A threonine on a β-strand lay at the centre of the site, offering its backbone for hydrogen bonding with a binder loop. It belonged to the target, a DUF882 domain-containing protein from a Candidatus Aminicenantes bacterium, and the binder was a 126-residue nanobody. All structures and effects on binding were computed by a predictive model, not measured.

Target sequence: MINDIKVSRNFKLYELESPDTHEVKIDKRMLSIIQTIRDYFQKPVIITSGYRTKEHNRAVGGVDNSYHTQGKAVDFFIKGIKPKELLRVSEYCGATGLGFYRGRHFIHIDIGKRRSWVKG

Starting nanobody, numbered sequentially rather than by an antibody scheme: QVQLVESGGGLVQAGGSLRLSCAASGRTFGTYSTGWFRQAQGKEREFVATIAAIGGSTYYTNSVKGRFTISRDDATNTVYLQMNSLKPEDTAIYYCAAAEGYGSVRHPGEEYFQYWGQGTQVTVSS

In silico complex, binder last:
Amino acid sequence: MINDIKVSRNFKLYELESPDTHEVKIDKRMLSIIQTIRDYFQKPVIITSGYRTKEHNRAVGGVDNSYHTQGKAVDFFIKGIKPKELLRVSEYCGATGLGFYRGRHFIHIDIGKRRSWVKG
Amino acid sequence: QVQLVESGGGLVQAGGSLRLSCAASGRTFGTYSTGWFRQAQGKEREFVATIAAIGGSTYYTNSVKGRFTISRDDATNTVYLQMNSLKPEDTAIYYCAAAEGYGSVRHPGEEYFQYWGQGTQVTVSS
């Protein structure tokens, strides 16, 4: 099975792939951050978006040159952990882009320009 | 919020076919990955099939590959599970589930899915 390979203690590569092609890119710093978040909470991190091909990114309404298309962003949630806490811990663990959309149960993190937002 | 209603279950002879439907209300499936799970009497609920929110990538548990097809019709806001070559071991309550997200639909656990239907019974007689 494609991408059925552990890339860290708690993550397999297919969790991070673009669903259209199974292509995957993951920056080692981003992977380290999400593994550290996993270690902090001791609960499964559920990735709702990792790498996106340019086509997939466009289809989901992402901006051109999104950090998702570079393997430098992850959207995720942890069951039972509120988005505000996820954002706080993610920043502590090294994420520099931090986003949340009202009405959604997951957050966005990336290692791009330092910024944060709440939208919706 | 999304409400999911399954339909199309029933009694069928082994080797026969059924098509399950999962209709959504409240929001469209356009941003939701959707899956089917099933629970046989006395057993844990198990993954059957998923379809990605965008692009239509699909994944199936091994026991149904080649026999079952998941599909989506955005115009009617409905997800289908076409079940062919049914076997008695396919007898179960089938649940539709949905989750917002744009990532991989491979090996999703139940915790990935936010919304669940009430289930529809499928019974395959020998």
């Amino acid at each position: 099975m494609i991408n059925d390979i552990k890339v860290s203690r708690n993550f397999k590569l297919y969790e991070l792939e673009s669903p259209d092609t199974h292509e995957v890119k993951i920056d080692k710093r981003m992977l380290s951050i999400i593994q550290t978040i996993r270690d902090y909470f001791q609960k499964p991190v559920i990735i709702t978006s990792g790498y996106r091909t340019k086509e997939h990114n466009r289809a989901v309404g992402g901006v051109d040159n999104s950090y998702h298309t570079q393997g430098k962003a992850v959207d995720f949630f942890i069951k039972g952990i509120k988005p505000k806490e996820l954002l706080r811990v993610s920043e502590y663990c090294g994420a520099t882009g931090l986003g949340f959309y009202r009405g959604r149960h997951f957050i966005h993190i990336d290692i791009g320009k330092r910024r944060s937002w709440v939208k919706g | 919020q999304v409400q999911l209603v399954e339909s199309g279950g029933g009694l069928v002879q082994a080797g026969g076919s059924l098509r399950l439907s999962c209709a959504a209300s409240g929001r469209t499936f356009g941003t939701y990955s959707t899956g089917w799970f099933r629970q046989a009497q006395g057993k844990e609920r198990e993954f059957v099939a998923t379809i990605a929110a965008i692009g239509g990538s699909t994944y199936y548990t091994n026991s149904v590959k080649g026999r079952f097809t998941i599909s989506r019709d955005d115009a009617t806001n409905t997800v289908y599970l076409q079940m062919n070559s049914l076997k008695p071991e396919d007898t179960a309550i089938y649940y539709c589930a949905a989750a917002e997200g744009y990532g991989s639909v491979r090996h999703p656990g139940e915790e990935y899915f936010q919304y669940w239907g009430q289930g529809t019974q499928v019974t395959v007689s020998s």

In the starting model, CDR3 residues Tyr102 and Gly103 paired backbone to backbone with that threonine, target Thr48. The rest of CDR3 spread to either side, while Ile54 in CDR2 rested against target His56 and Val60.

## Design 1: G101F/E111G

Under the G101F/E111G variant, interaction with the target was predicted to be strongly disfavoured relative to the parent sequence, the starting nanobody. In CDR3, Gly101 had only grazed target Thr48, and Glu111 had brushed target Phe77 and Lys79. The variant could not be placed reliably. Such light contacts did not explain the loss, though removing one glycine and adding another may have changed the loop's shape.

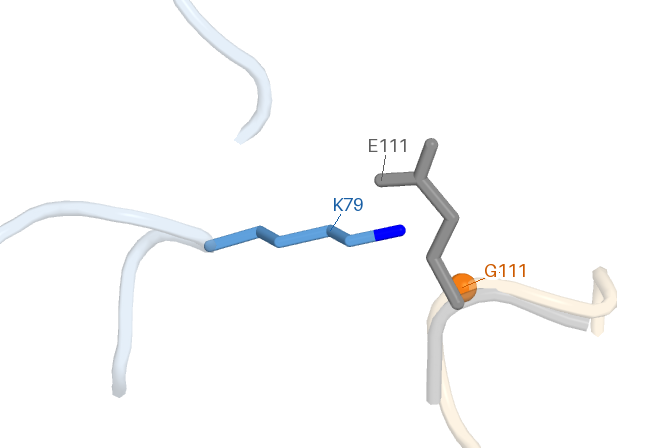
E111G near target Lys79, with the old side chain in gray, the new residue in orange and the target in blue. Here and below, any dashes link polar atoms that lie close in one sampled model; the text goes by what most predictions agree on, which may be fewer bonds.

## Design 2: S104G/R106K

With S104G/R106K, the binder was expected to grip the target far worse. In CDR3, Ser104 had hydrogen-bonded to the backbone of target Tyr14. Binder Arg106 had formed a salt bridge with target Glu17, bonded to the Ile2 backbone and leaned on Tyr14 and His22. Glycine lacks serine's hydroxyl, and lysine keeps arginine's charge without its flat guanidinium group, but no dependable complex emerged to show which mattered.

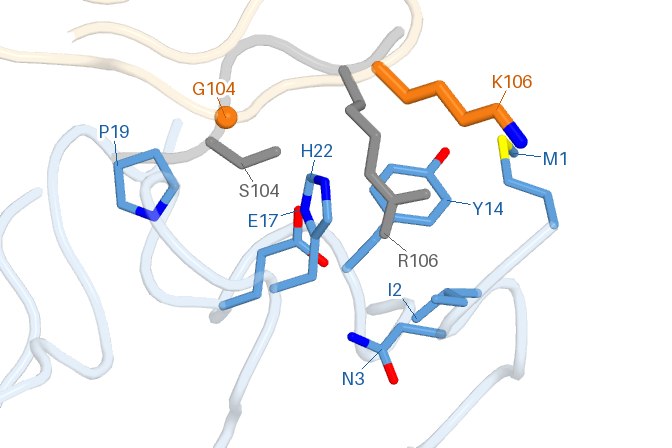
S104G/R106K laid onto the parent's pose, near target Ile2, Tyr14, Glu17 and His22.

## Design 3: G103I/Q114R

The binder with G103I/Q114R was predicted to fall far short of the parent sequence. Its Gly103 had paired with target Thr48, while Gln114, late in CDR3, had lain against target His105 and hydrogen-bonded to it. The new arrangement was uncertain. A branched side chain could plausibly obstruct the close approach of two backbones, although the arginine may also have contributed.

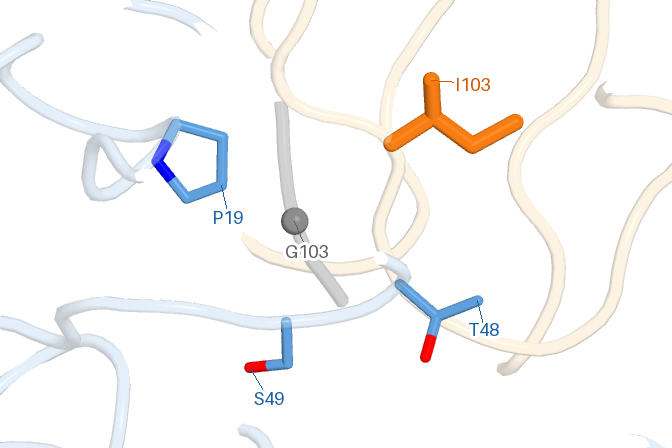
G103I superimposed on the parent's pose, beside target Pro19, Thr48 and Ser49.

## Design 4: Y102I/S104Y

Under Y102I/S104Y, the modelled interaction was heavily disfavoured. Binder Tyr102 had bonded through its backbone to target Thr48 and His56 and had nestled against Val60. The mutations removed its aromatic ring and put one where the small Ser104 had met target Tyr14. This redistribution of bulk may have spoiled the fit, but the new contacts were unresolved.

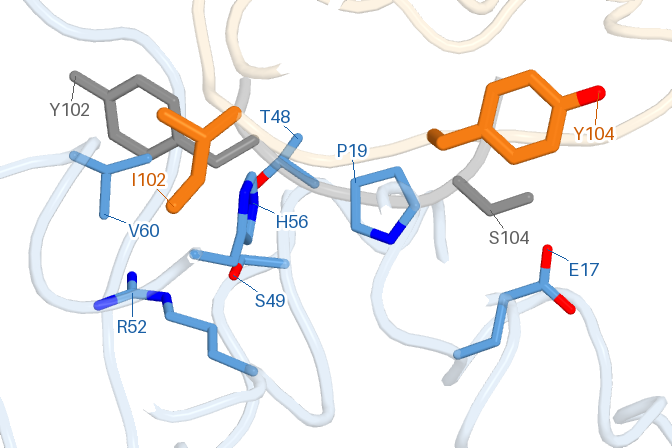
Y102I/S104Y laid onto the parent's pose, among target Glu17, Pro19, Thr48, His56 and Val60.

## Design 5: E100L/G103Q

With E100L/G103Q, the computed grip was much weaker. Glu100 in CDR3 had sat against target Arg104 and Phe106, forming a salt bridge with the arginine. Leucine could offer no such polar interaction, and glutamine added a side chain where binder Gly103 had met the target strand. Either change might have explained why the variant found no convincing position.

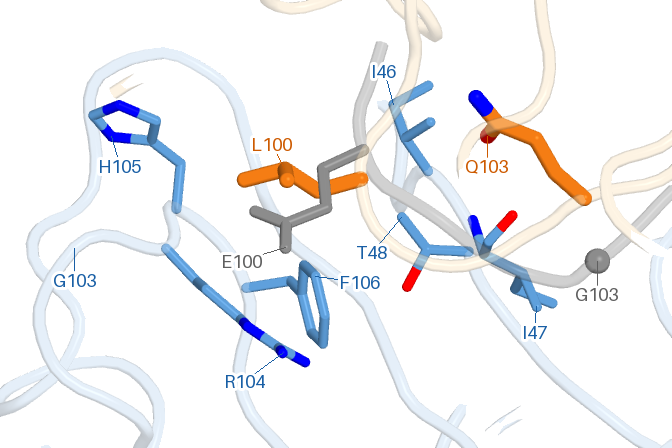
E100L/G103Q with target Thr48, Arg104, His105 and Phe106.

## Design 6: Y102F/R106K

The binder with Y102F/R106K underperformed the parent sequence by a wide predicted margin. Both mutations were conservative: one removed the hydroxyl from the ring beside target Val60, and the other kept a positive charge at the position facing target Glu17. Even so, no reliable binding mode was found. Lysine at binder position 106 had now appeared in two poor designs, though never alone.

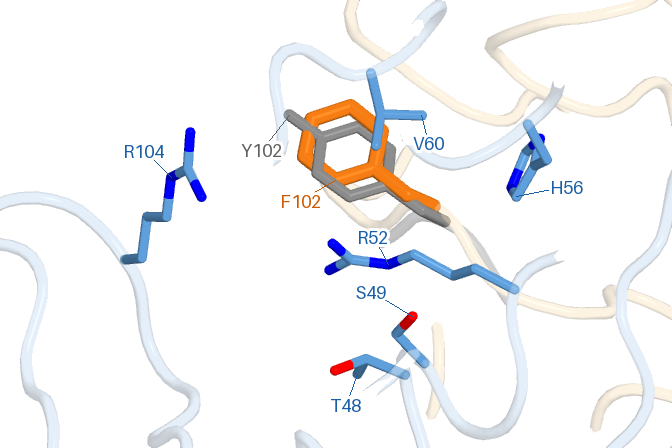
Y102F with target Thr48, Arg52, His56, Val60 and Arg104.

## Design 7: S104W/R106Y

Under S104W/R106Y, binding was expected to be sharply disfavoured. Large aromatic residues replaced the serine and arginine that had bonded to the backbones of target Tyr14 and Ile2. Crowding around the tryptophan was a reasonable inference, but the modelled complex was too uncertain to confirm it.

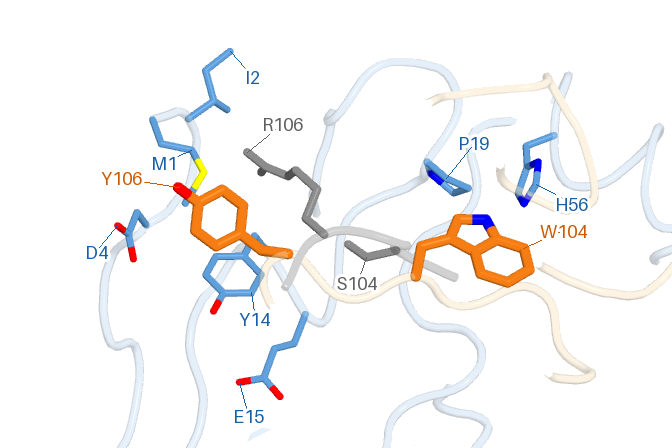
S104W/R106Y overlaid on the parent's pose, near target Met1, Ile2, Tyr14, Glu15 and Pro19.

## Design 8: R106M/Q114H

With R106M/Q114H, the binder was predicted to hold the target less well. Its Met106 settled against target Met1 and Tyr14, without arginine's salt bridge or hydrogen bond. Binder His114 touched target Phe77 and His105 but lost glutamine's hydrogen bond. Elsewhere, binder Glu100 gained a bond to the backbone of target His105. The new contacts apparently did not compensate for what the pair gave up.

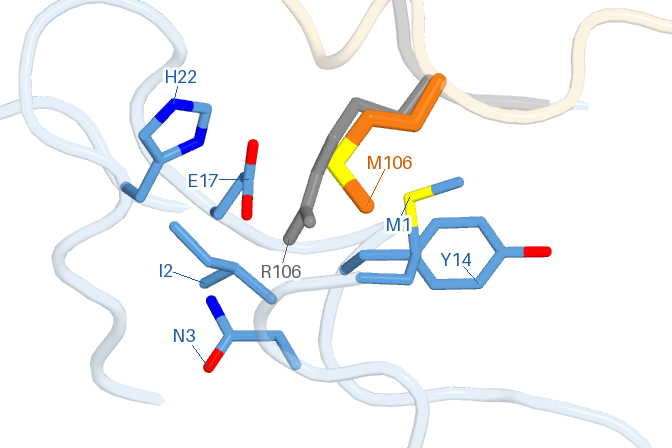
R106M with target Met1, Ile2, Tyr14, Glu17 and His22.

## Design 9: S104G/Q114L

The binder with S104G/Q114L trailed the parent sequence in predicted binding. Both mutations removed polar side chains, from residues that had hydrogen-bonded to target Tyr14 and His105 respectively. Losing those bonds may have mattered, although the variant gave no trustworthy picture of what replaced them.

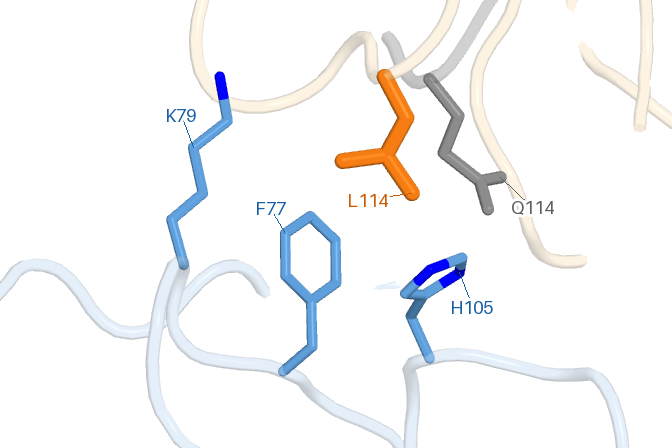
Q114L with target Phe77, Lys79 and His105.

## Design 10: S57P/S104K

Under S57P/S104K, the computed interaction was far less favourable. Ser57 in CDR2 had hydrogen-bonded to the backbone of target Pro19, whereas proline cannot donate a hydrogen bond and restricts its own backbone. Lysine brought length and charge to binder position 104. The complex was poorly defined, but the result fitted a possible preference for a small polar residue at that CDR3 position.

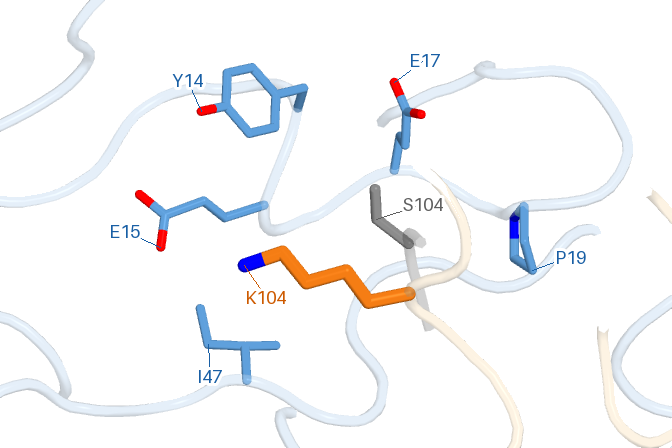
S104K with target Tyr14, Glu15, Glu17, Pro19 and Ile47.

## Design 11: Y102I/Y112W

With Y102I/Y112W, the modelled grip weakened. Tyr112 in CDR3 had covered target Ile46 and Thr48, and tryptophan would have needed more room on that strand. Isoleucine again removed the binder's ring beside target Val60. With no settled geometry for the variant, the two effects could not be separated.

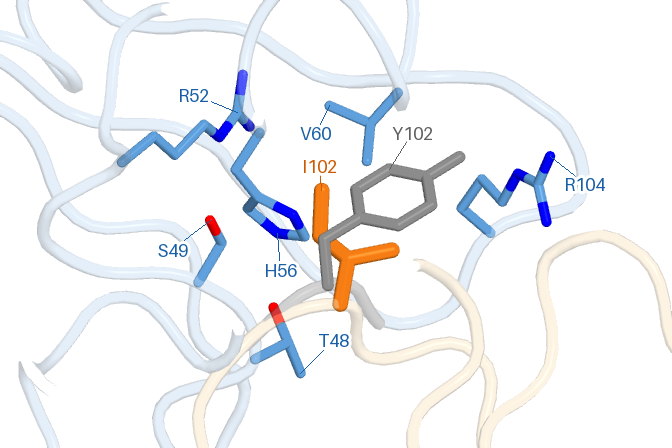
Y102I with target Thr48, Arg52, His56 and Val60.

## Design 12: G103M/E111L

The binder with G103M/E111L was expected to bind far less well than the parent sequence. Leucine removed a charge that had lain near target Lys79, and methionine replaced the glycine paired with target Thr48. No clear docking position emerged. Even a flexible, unbranched side chain may have been too much at binder position 103.

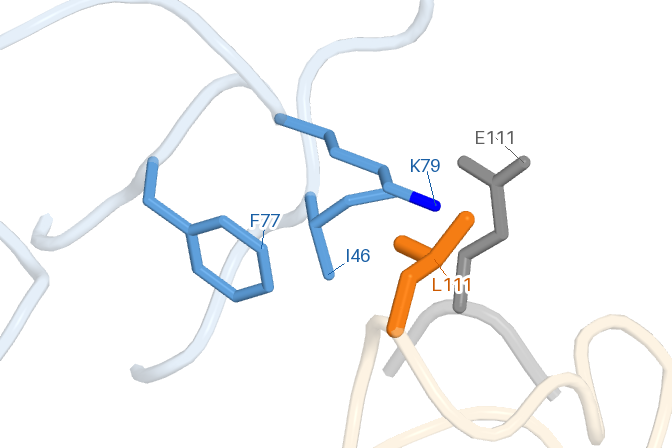
E111L with target Ile46, Phe77 and Lys79.

## Design 13: Y59D/G103L

Under Y59D/G103L, association was predicted to be strongly disfavoured. Tyr59 in CDR2 had rested on target Met1, a nonpolar partner ill suited to aspartate. The new contacts could not be established, but every replacement of binder Gly103 had now accompanied a large loss, suggesting that pairing with target Thr48 relied on glycine's small size or backbone freedom.

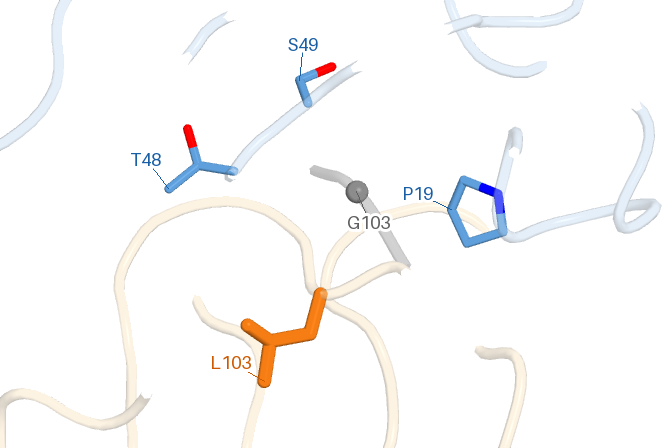
G103L laid onto the parent's pose, beside target Pro19, Thr48 and Ser49.

## Design 14: S104G/Y112V

With S104G/Y112V, the expected grip was much poorer. Valine shortened the binder side chain lying over target Ile46 and Thr48, and glycine again removed the hydroxyl of binder Ser104. The variant's placement was unreliable. S104G had fared badly with each of its partners, so the loss could not be assigned to valine, and the starting nanobody remained the parent sequence.

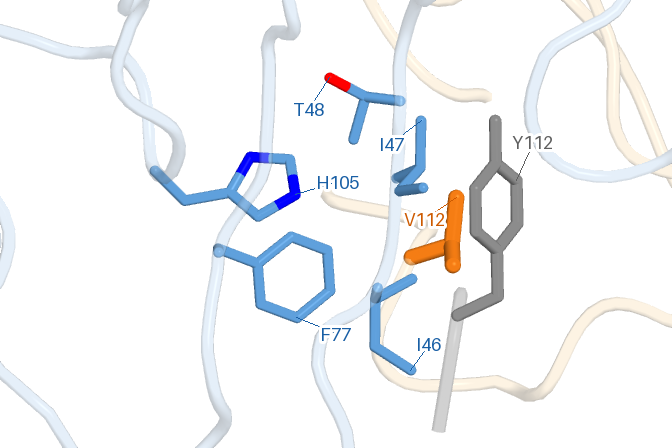
Y112V with target Ile46, Ile47, Thr48, Phe77 and His105.

## Design 15: P108R/Y112I

The binder with P108R/Y112I was predicted to outbind the parent sequence. Pro108 in CDR3 had made no lasting contact, but arginine lay against target Tyr14 and Glu15 and hydrogen-bonded to the backbone of target Ile47. Its long side chain thus linked a helix to the central strand, and its charge probably suited the nearby glutamate. Binder Ile112 kept a hydrophobic contact with target Ile46 while giving up Thr48.

Elsewhere in the binder, Ser104 gained contact with target Pro19, Arg106 bonded to target His22, and Gln114 reached target Phe77, while Ser57 lost its bond to target Pro19. The new arginine offered the likeliest explanation, but neither mutation was tested alone. Both were carried into the new parent sequence.

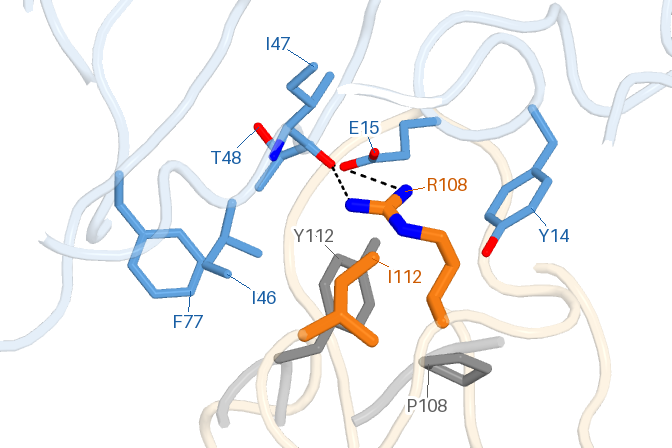
P108R/Y112I with target Tyr14, Glu15, Ile46, Ile47, Thr48 and Phe77.

## Design 16: R106H/Y115L

Under R106H/Y115L, the modelled interaction was favoured over that of the new parent sequence. Binder Arg106 had held a salt bridge to target Glu17 and hydrogen bonds to Ile2 and His22, whereas histidine made no persistent contact. Tyr115 in CDR3 had pressed against and bonded to target His105, which leucine only skimmed. Binder Tyr102 gained contact with target Arg52, and binder Ser104 lost a bond to target Glu17.

These changes, mostly losses, did not explain the improvement. Perhaps the loop sat more comfortably without a second arginine close to its Arg108. Both mutations were kept.

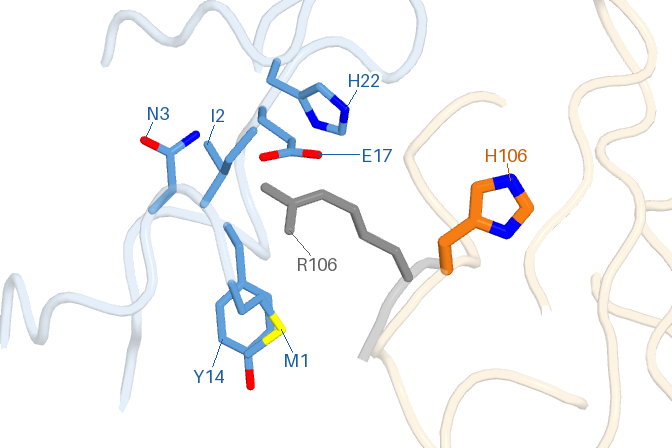
R106H with target Met1, Ile2, Tyr14, Glu17 and His22.

## What the predictions favoured

The best design was Design 16, which combined R106H/P108R/Y112I/Y115L. It had a confidently modelled interface and was predicted to bind far better than the starting nanobody.

Final sequence: QVQLVESGGGLVQAGGSLRLSCAASGRTFGTYSTGWFRQAQGKEREFVATIAAIGGSTYYTNSVKGRFTISRDDATNTVYLQMNSLKPEDTAIYYCAAAEGYGSVHHRGEEIFQLWGQGTQVTVSS

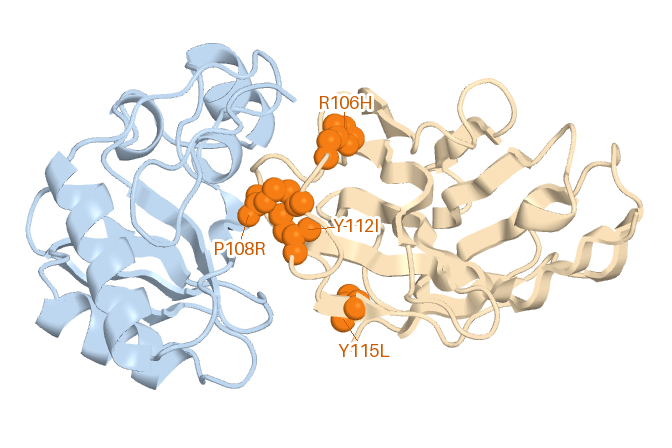
The whole final complex, with the target in pale blue, the binder in pale orange and the R106H/P108R/Y112I/Y115L side chains as orange spheres.

The predictions favoured a CDR3 that paired its backbone with target Thr48 through Tyr102 and Gly103. The tyrosine also lay against target Arg52 and Val60 and bonded to target His56 and Arg104, while the binder's small Ser104 fitted against target Glu17 and Pro19. The preferred designs combined an arginine at binder position 108, reaching target Tyr14, Glu15 and Ile47, with a hydrophobic isoleucine at 112 on target Ile46.

Around this core, the binder retained a polar Glu100 against the target loop from Arg104 to Phe106, Gln114 against target Phe77 and His105, and a nonpolar Ile54 against target His56 and Val60. Close contacts from binder positions 106 and 115 were dispensable in the design that already carried P108R/Y112I.

The predictions argued against altering the binder's Gly101 to Ser104 stretch, whether by enlarging a glycine or replacing the tyrosine or serine. Every design that did so lost ground, although each carried two mutations. They favoured leaving that stretch intact and adding contacts from a nearby position that had been making none.